# Designing a minibinder against a Rhodopseudomonas DUF6894 domain-containing protein

Target, the DUF6894 domain-containing protein: MPLYFFTVSNADRTNTDHDGIDLPDLESAWIEATKSTGELLREINHAVAPGAVLRMDVTDDTRKPLLSLRVIAEQHE

Starting binder: PNKRLIVEVEMDEYVEDEEDGRPRRRRRIIITVDPSPDGYRVKIKTEGDANTDLSPDLIEAIIEFARAYLAQ

The two are predicted to dock like this:
């Protein structure tokens, strides 16, 4: 079962997954990435200023990019 | 005086580069959250080739994030 590595960064910090997650395929990794992004948004960012970027990168065990998910907020008048 | 928040979710999928003609997939989802007399109006626009919807949980989290931001 392939091992996928998830790196999460926002304006202040980058958190790197050291252990990886065994998932059956890339679609499963995508589902996990979107699920994790939602959980993070609920936990830390209710008051985050406009321009806050939450970035989720998923790689294989050689750190080859497989998926990228970015959340970008812009305030408009 | 109404503020609105536009949240873009940019999703790139990189498939194996070694295979000739294999395209990179890109999806962009734009969620606009506007204040309205009855709360908030949400508009969702998708771009790209995906017929795969965003997780309902992620969409809900984005709307909650936007509503909390706009309420302050």
């Amino acid at each position: 079962m392939p091992l996928y590595f998830f790196t999460v960064s926002n304006a202040d910090r980058t958190n790197t997954d050291h252990d990886g997650i065994d998932l059956p395929d890339l679609e499963s990794a995508w589902i996990e990435a979107t699920k994790s992004t939602g959980e993070l948004l609920r936990e830390i960012n209710h008051a985050v200023a406009p321009g806050a970027v939450l970035r989720m990168d998923v790689t294989d065990d050689t750190r080859k990019p497989l998926l990228s998910l970015r959340v970008i907020a812009e305030q408009h008048e | 005086p109404n503020k609105r928040l536009i949240v873009e979710v940019e999703m790139d999928e990189y498939v194996e580069d070694e295979e000739d003609g294999r395209p990179r997939r890109r999806r962009r989802i734009i969620i606009t959250v506007d204040p309205s007399p009855d709360g908030y109006r949400v508009k969702i626009k998708t771009e790209g080739d995906a017929n795969t919807d965003l997780s309902p949980d992620l969409i809900e989290a984005i709307i909650e994030f936007a509503r909390a931001y706009l309420a302050q």

All structures and binding effects described here are computed predictions, not experimental measurements.

1. Problem: What happens with histidine in place of Arg27, in the binder's second strand, and tyrosine in place of Phe65, in its helix? Solution: Predicted affinity is essentially unchanged, so the starting binder remains the working design. Position 27 loses a marginal contact with target Trp30. Tyr65 trades the old contact with target Asn45 for one with Val53 and a hydrogen bond to the Val48 backbone.

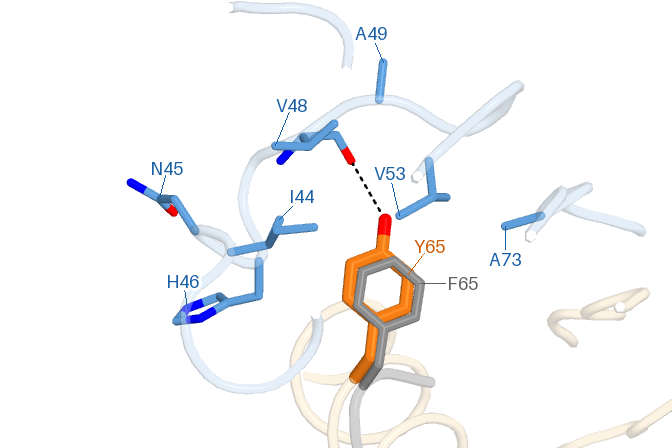
Tyrosine (orange) in place of Phe65 (gray), with target residues including Asn45, Val48 and Val53 in blue. Throughout, dashed lines are the polar contacts of just the one model drawn; the text follows the consensus of the predictions, so the two can differ.

2. Problem: What does arginine in place of Glu8, in the first strand, do? Solution: The variant is predicted to bind about as tightly and is not kept. Arg8 retains the backbone hydrogen bond with target Ile72 and adds a salt bridge to Glu74. Backbone pairing needs no particular charge, which may explain the tolerance.

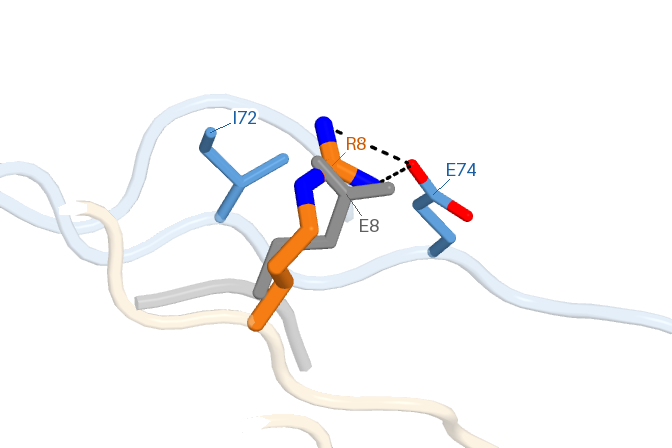
Arginine in place of Glu8, with target Ile72 and Glu74.

3. Problem: What if arginine in place of Glu8 comes with glutamate in place of Asp12, further along that strand? Solution: Predicted affinity holds level, and the working design stands. Arg8 again reaches target Glu74, while Glu12 keeps both the charge of Asp12 and its backbone bond with target Ser68.

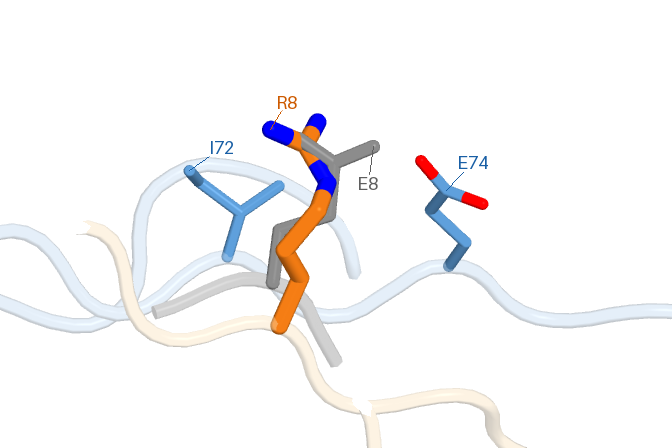
Arginine in place of Glu8 in this variant, beside target Ile72 and Glu74.

4. Problem: How does isoleucine in place of Arg27, in the second strand, fare? Solution: Predicted affinity hardly moves, and the mutation is dropped. Arg27 only grazes target Trp30 and isoleucine finds no lasting partner, so there is probably little to lose.

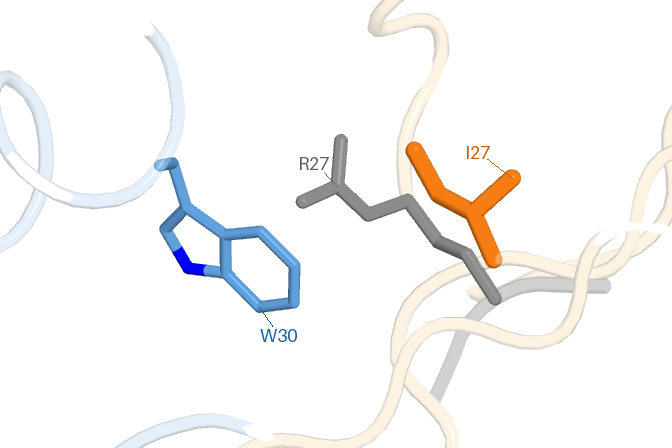
Isoleucine in place of Arg27, with target Trp30.

5. Problem: What follows from glutamine in place of loop residue Glu16 and glycine in place of helix residue Glu64? Solution: Predicted affinity stays about the same, and neither is kept. The salt bridges to target Lys64 and Arg42 disappear, although Gln16 still rests against that lysine. Water competes for charged groups, which may make these bridges worth little.

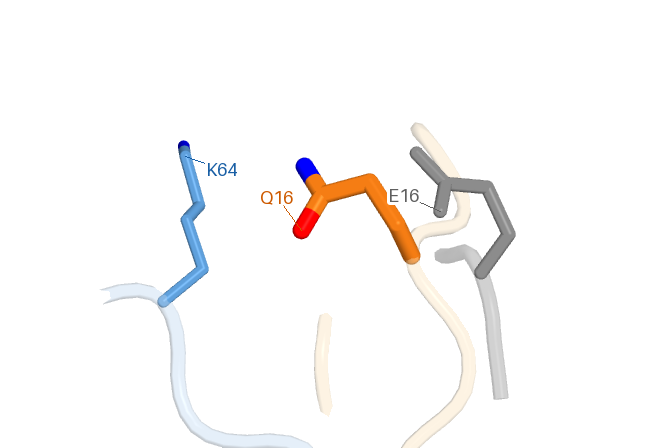
Glutamine in place of Glu16, with target Lys64.

6. Problem: What is the effect of glutamate in place of Asp57, in the helix? Solution: The variant is predicted to bind much like the working design, which stays. The Asp57 backbone hydrogen-bonds to target Arg42, whereas Glu57 only brushes it, suggesting that this bond is dispensable.

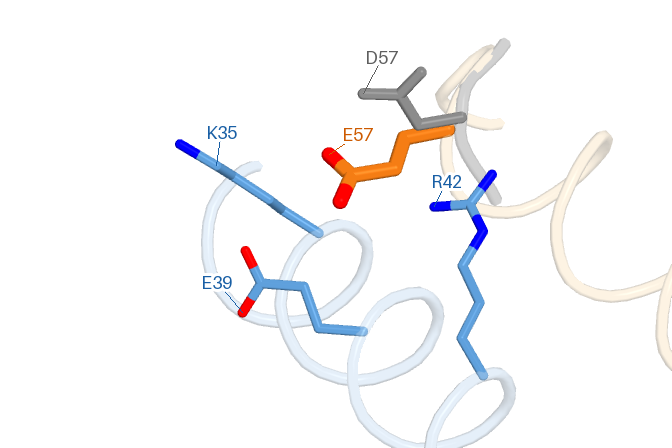
Glutamate in place of Asp57, with target Lys35, Glu39 and Arg42.

7. Problem: What does aspartate in place of Glu10, in the first strand, do? Solution: Predicted affinity increases, and this variant becomes the working design. The shorter side chain still forms a salt bridge with target Arg70, but its backbone partner changes from Arg70 to Ser68. The strand's register, meaning which residues pair across the interface, slides by two: binder Arg4 moves from target His76 to Glu74, and binder Asn2 takes over His76. The gain plausibly comes from this realignment as a whole.

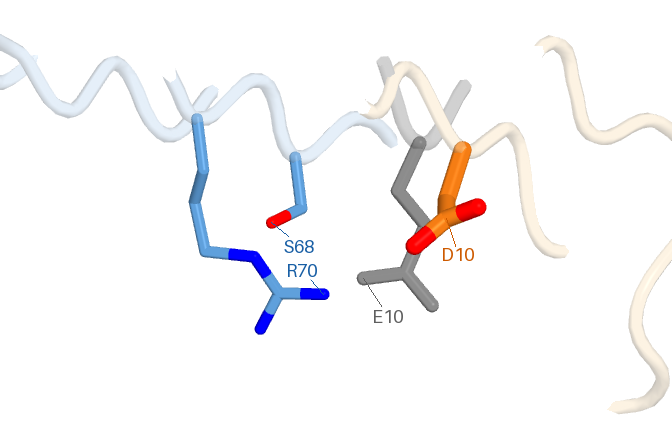
Aspartate in place of Glu10, with target Ser68 and Arg70 and the old binder overlaid on the new pose.

8. Problem: What happens with histidine in place of Arg4 and tyrosine in place of Ile6, both in the first strand? Solution: Predicted affinity decreases sharply, and both are discarded. The strand slips back to its starting register, pairing His4 with target His76 and Tyr6 with target Glu74. Arg4's salt bridge to Glu74 goes, as do the contacts of binder Leu5 and Val7 with target Val71. Either mutation could be responsible.

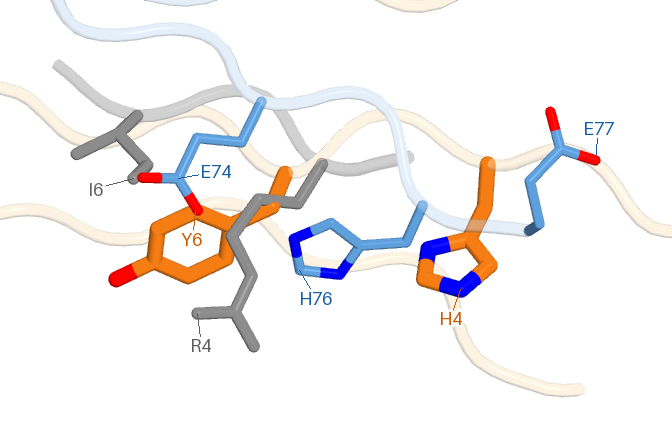
Histidine and tyrosine in place of Arg4 and Ile6, with target Glu74 and His76 and the old binder overlaid on the new pose.

9. Problem: What about phenylalanine in place of the N-terminal Pro1 and leucine in place of Tyr69, in the helix? Solution: The variant is predicted to bind more weakly and is set aside. Position 1 makes no stable contact either way. Tyr69 lies against target Val48, Ala73 and Glu74 and hydrogen-bonds to the Glu74 backbone. Leucine, smaller and without a hydroxyl, only skims this patch, a likely cause though not an isolated one.

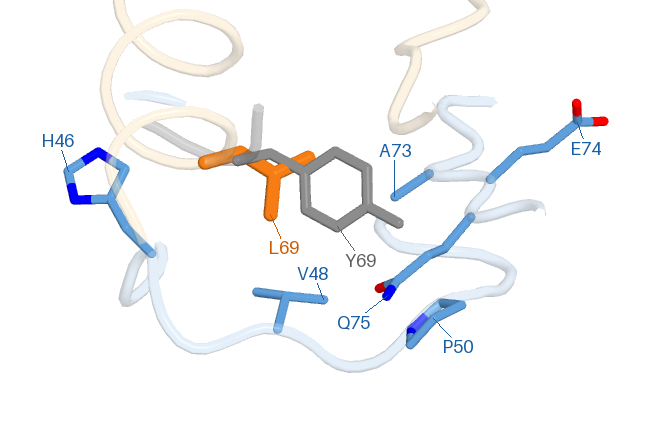
Leucine in place of Tyr69, with target residues including Val48, Ala73 and Glu74.

10. Problem: How does glycine in place of Glu60, in the helix, fare? Solution: Predicted affinity is about unchanged, and Glu60 stays. Glycine gives up a salt bridge to target Arg42, again suggesting that any single charge pair with this arginine adds little.

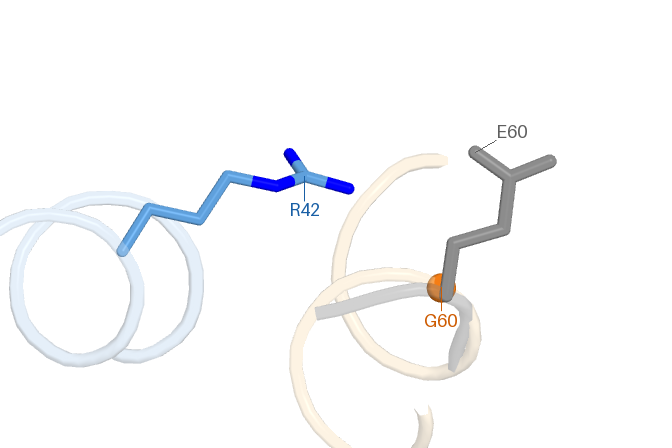
Glycine in place of Glu60, with target Arg42.

11. Problem: What follows from glycine in place of first-strand Asp12 and aspartate in place of helix residue Tyr69? Solution: Predicted affinity decreases greatly, so the working design stands. Gly12 keeps the backbone bond with target Leu66, but Asp69 loses tyrosine's hydrogen bond and scarcely reaches target Ala47 and Val48. A short, charged side chain probably suits this nonpolar patch poorly, though glycine may also loosen the strand.

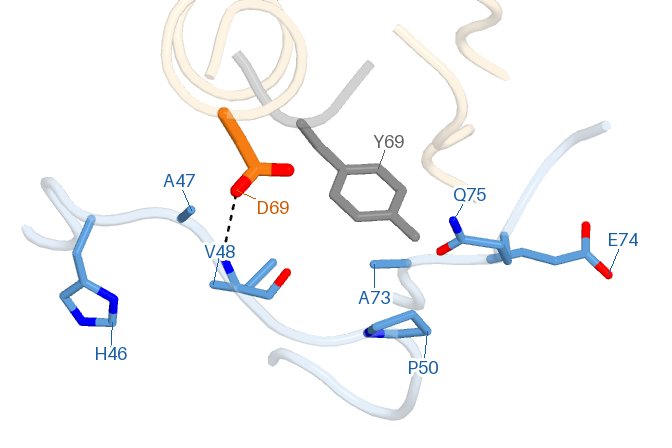
Aspartate in place of Tyr69, with target residues including Ala47, Val48 and Glu74.

12. Problem: What happens with aspartate in place of Leu5, in the first strand, and methionine in place of Tyr14, in the following loop? Solution: The variant is predicted to bind far more weakly and is dropped. The starting register returns, and position 5 leaves target Val71 and Ala73 for Gln75 and His76. Tyr14's contacts with target Lys64, Pro65 and Leu66 give way to a backbone bond with Leu66. Lost nonpolar packing at either site could explain the result.

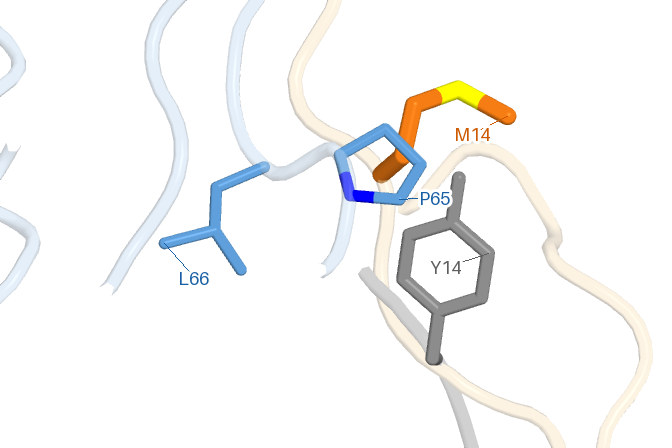
Methionine in place of Tyr14, with target Pro65 and Leu66 and the old binder overlaid on the new pose.

13. Problem: What does tyrosine in place of Lys3, early in the first strand, do? Solution: Predicted affinity decreases, and Lys3 stays. The ring keeps lysine's contact with target Gln75 and adds Pro50 and Glu74, but binder Tyr69 loses its packing and hydrogen bond with Glu74. The two tyrosines may be competing for the same surface.

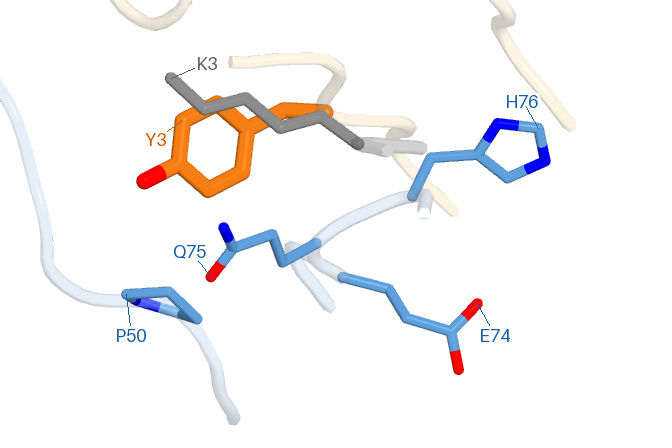
Tyrosine in place of Lys3, with target Pro50, Glu74, Gln75 and His76.

14. Problem: What is the effect of proline in place of Val7, midway along the first strand? Solution: A large decrease in predicted affinity rules it out. The binder adopts a different pose, in which position 7 leaves target Val71 and only grazes Ile72. Proline lacks a backbone NH and restricts the chain's angles, so it probably disrupts the pairing strand.

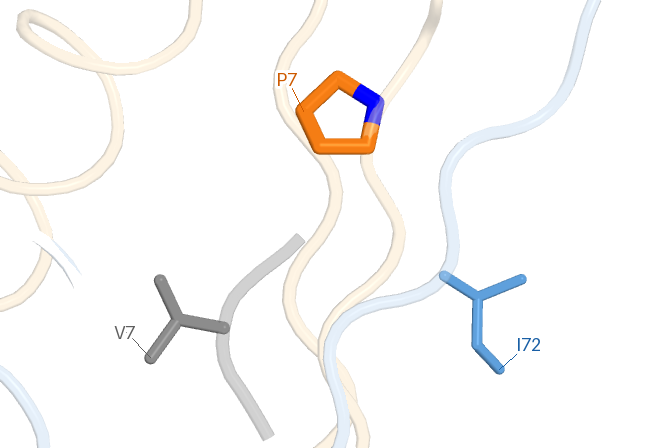
Proline in place of Val7, with target Ile72 and the old binder overlaid on the new pose.

15. Problem: What about phenylalanine in place of both Tyr14 and Leu54, each in a loop? Solution: This variant is predicted to bind more weakly and is not kept. Phe14 still meets target Pro65 and Leu66 but loses the hydrogen bond to the Pro65 backbone, and the starting register returns. Position 54 loses faint contacts with target Trp30 and Thr34. Tyrosine's hydroxyl may help fix the register, but the paired mutation leaves this uncertain.

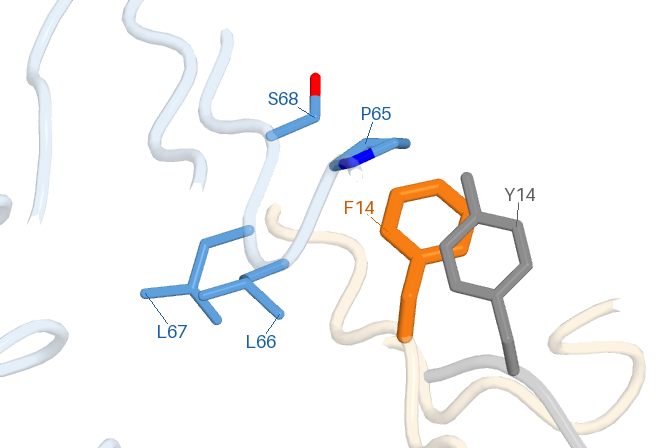
Phenylalanine in place of Tyr14, with target Pro65 to Ser68 and the old binder overlaid on the new pose.

16. Problem: How does leucine in place of Met11, in the first strand, fare? Solution: Predicted affinity decreases, so methionine remains. Met11 nestles among target Leu26, Trp30 and Leu67, whereas leucine meets Trp30 and Leu69 as the strand returns to its starting register. Both side chains are hydrophobic, so methionine's longer, unbranched shape seems to matter.

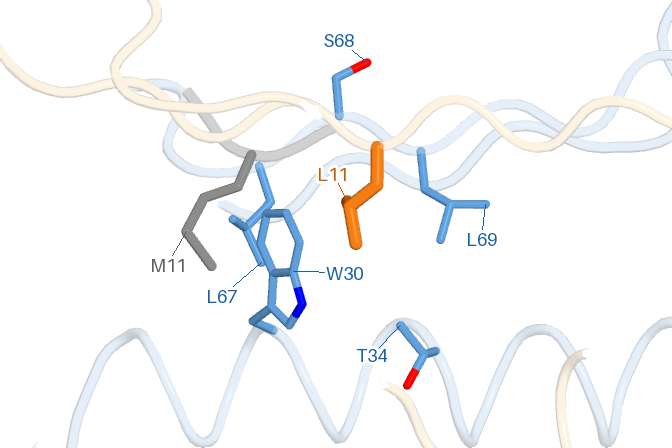
Leucine in place of Met11, with target Trp30, Leu67 and Leu69 and the old binder overlaid on the new pose.

17. Problem: What happens with serine in place of the N-terminal Pro1 and phenylalanine in place of Leu58, in the helix? Solution: The variant is predicted to bind more tightly, and both mutations enter the working design. Ser1, like proline, has no lasting target contact. Phe58 sits against target Thr34 and Thr37, just as leucine does. The larger ring may cover this helix surface better, but the contacts do not settle the cause, and neither mutation is tested alone.

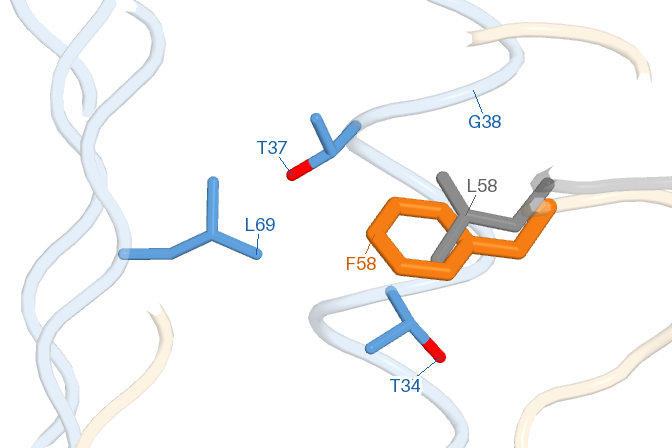
Phenylalanine in place of Leu58, with target Thr34, Thr37, Gly38 and Leu69.

18. Problem: What follows from arginine in place of Asn2, in the opening loop, and valine in place of Ile62, in the helix? Solution: Predicted affinity shows no clear change, and neither is adopted. Arg2 loses asparagine's other contacts with target His76 but preserves the backbone pairing, which may be enough. Position 62 remains at the fringe of target Leu41.

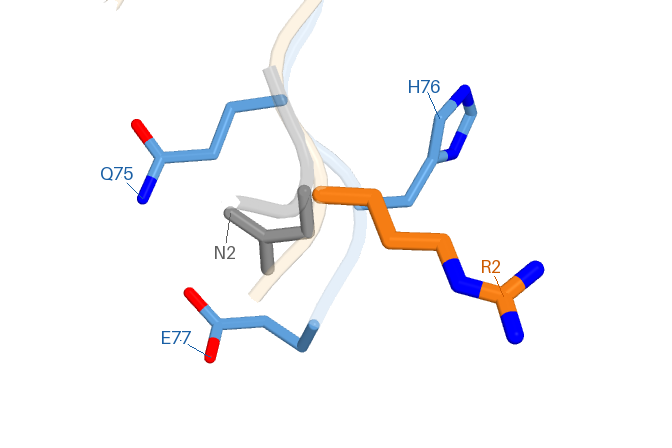
Arginine in place of Asn2, with target Gln75, His76 and Glu77.

19. Problem: What does glutamate in place of both Val9 and Asp10, in the first strand, do? Solution: Predicted affinity is much the same, and the working design stands. Glu9 keeps valine's contact with target Trp30 but not Leu69. Glu10 forms a salt bridge with target Arg70 while still pairing with Ser68, so in this setting the shifted register does not require aspartate.

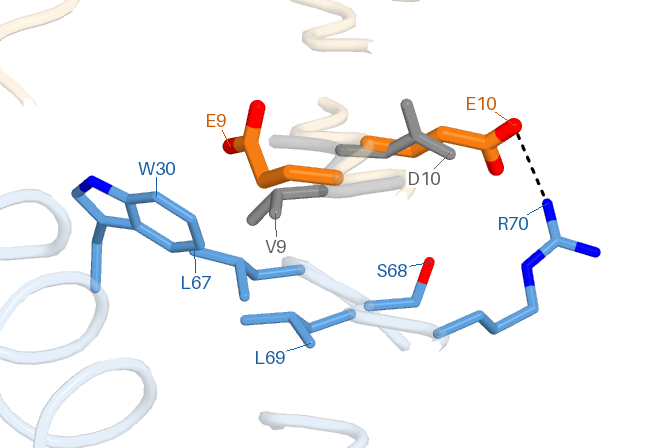
Glutamates in place of Val9 and Asp10, with target residues including Trp30, Ser68 and Arg70.

The best design is variant 17, which carries Ser1, Asp10 and Phe58 and is predicted to bind far more tightly than the starting binder.

Final sequence: SNKRLIVEVDMDEYVEDEEDGRPRRRRRIIITVDPSPDGYRVKIKTEGDANTDLSPDFIEAIIEFARAYLAQ

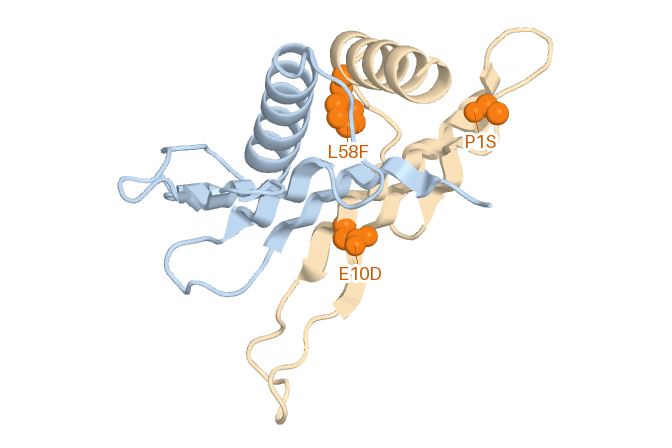
The final complex, with the target pale blue, the binder pale orange and side chains that differ from the start as orange spheres.

The predictions favor a binder whose even-numbered residues from 2 to 12 pair, backbone to backbone, with the target from His76 back to Leu66, placing position 10 opposite target Ser68. Nonpolar side chains support this pairing: Leu5 and Val7 against target Val71, and a long, flexible Met11 among target Leu26, Trp30 and Leu67. Arg4 beside target Glu74 and Tyr14 beside target Pro65 also appear useful, though each changes only alongside another mutation.

On the binder's helix, the predictions favor aromatic side chains: Phe58 over target Thr34 and Thr37, Phe65 among target Leu41, Ile44, Val48 and Val53, and Tyr69 bonding to the backbone of target Glu74. Individual salt bridges to target Arg42 and Lys64 seem optional. The predictions argue against proline within the pairing strand, tyrosine at position 3 and leucine at 11, and, less certainly, against aspartate at 5 or a smaller side chain at 69. Every variant that slips back to the starting register is predicted to bind more weakly.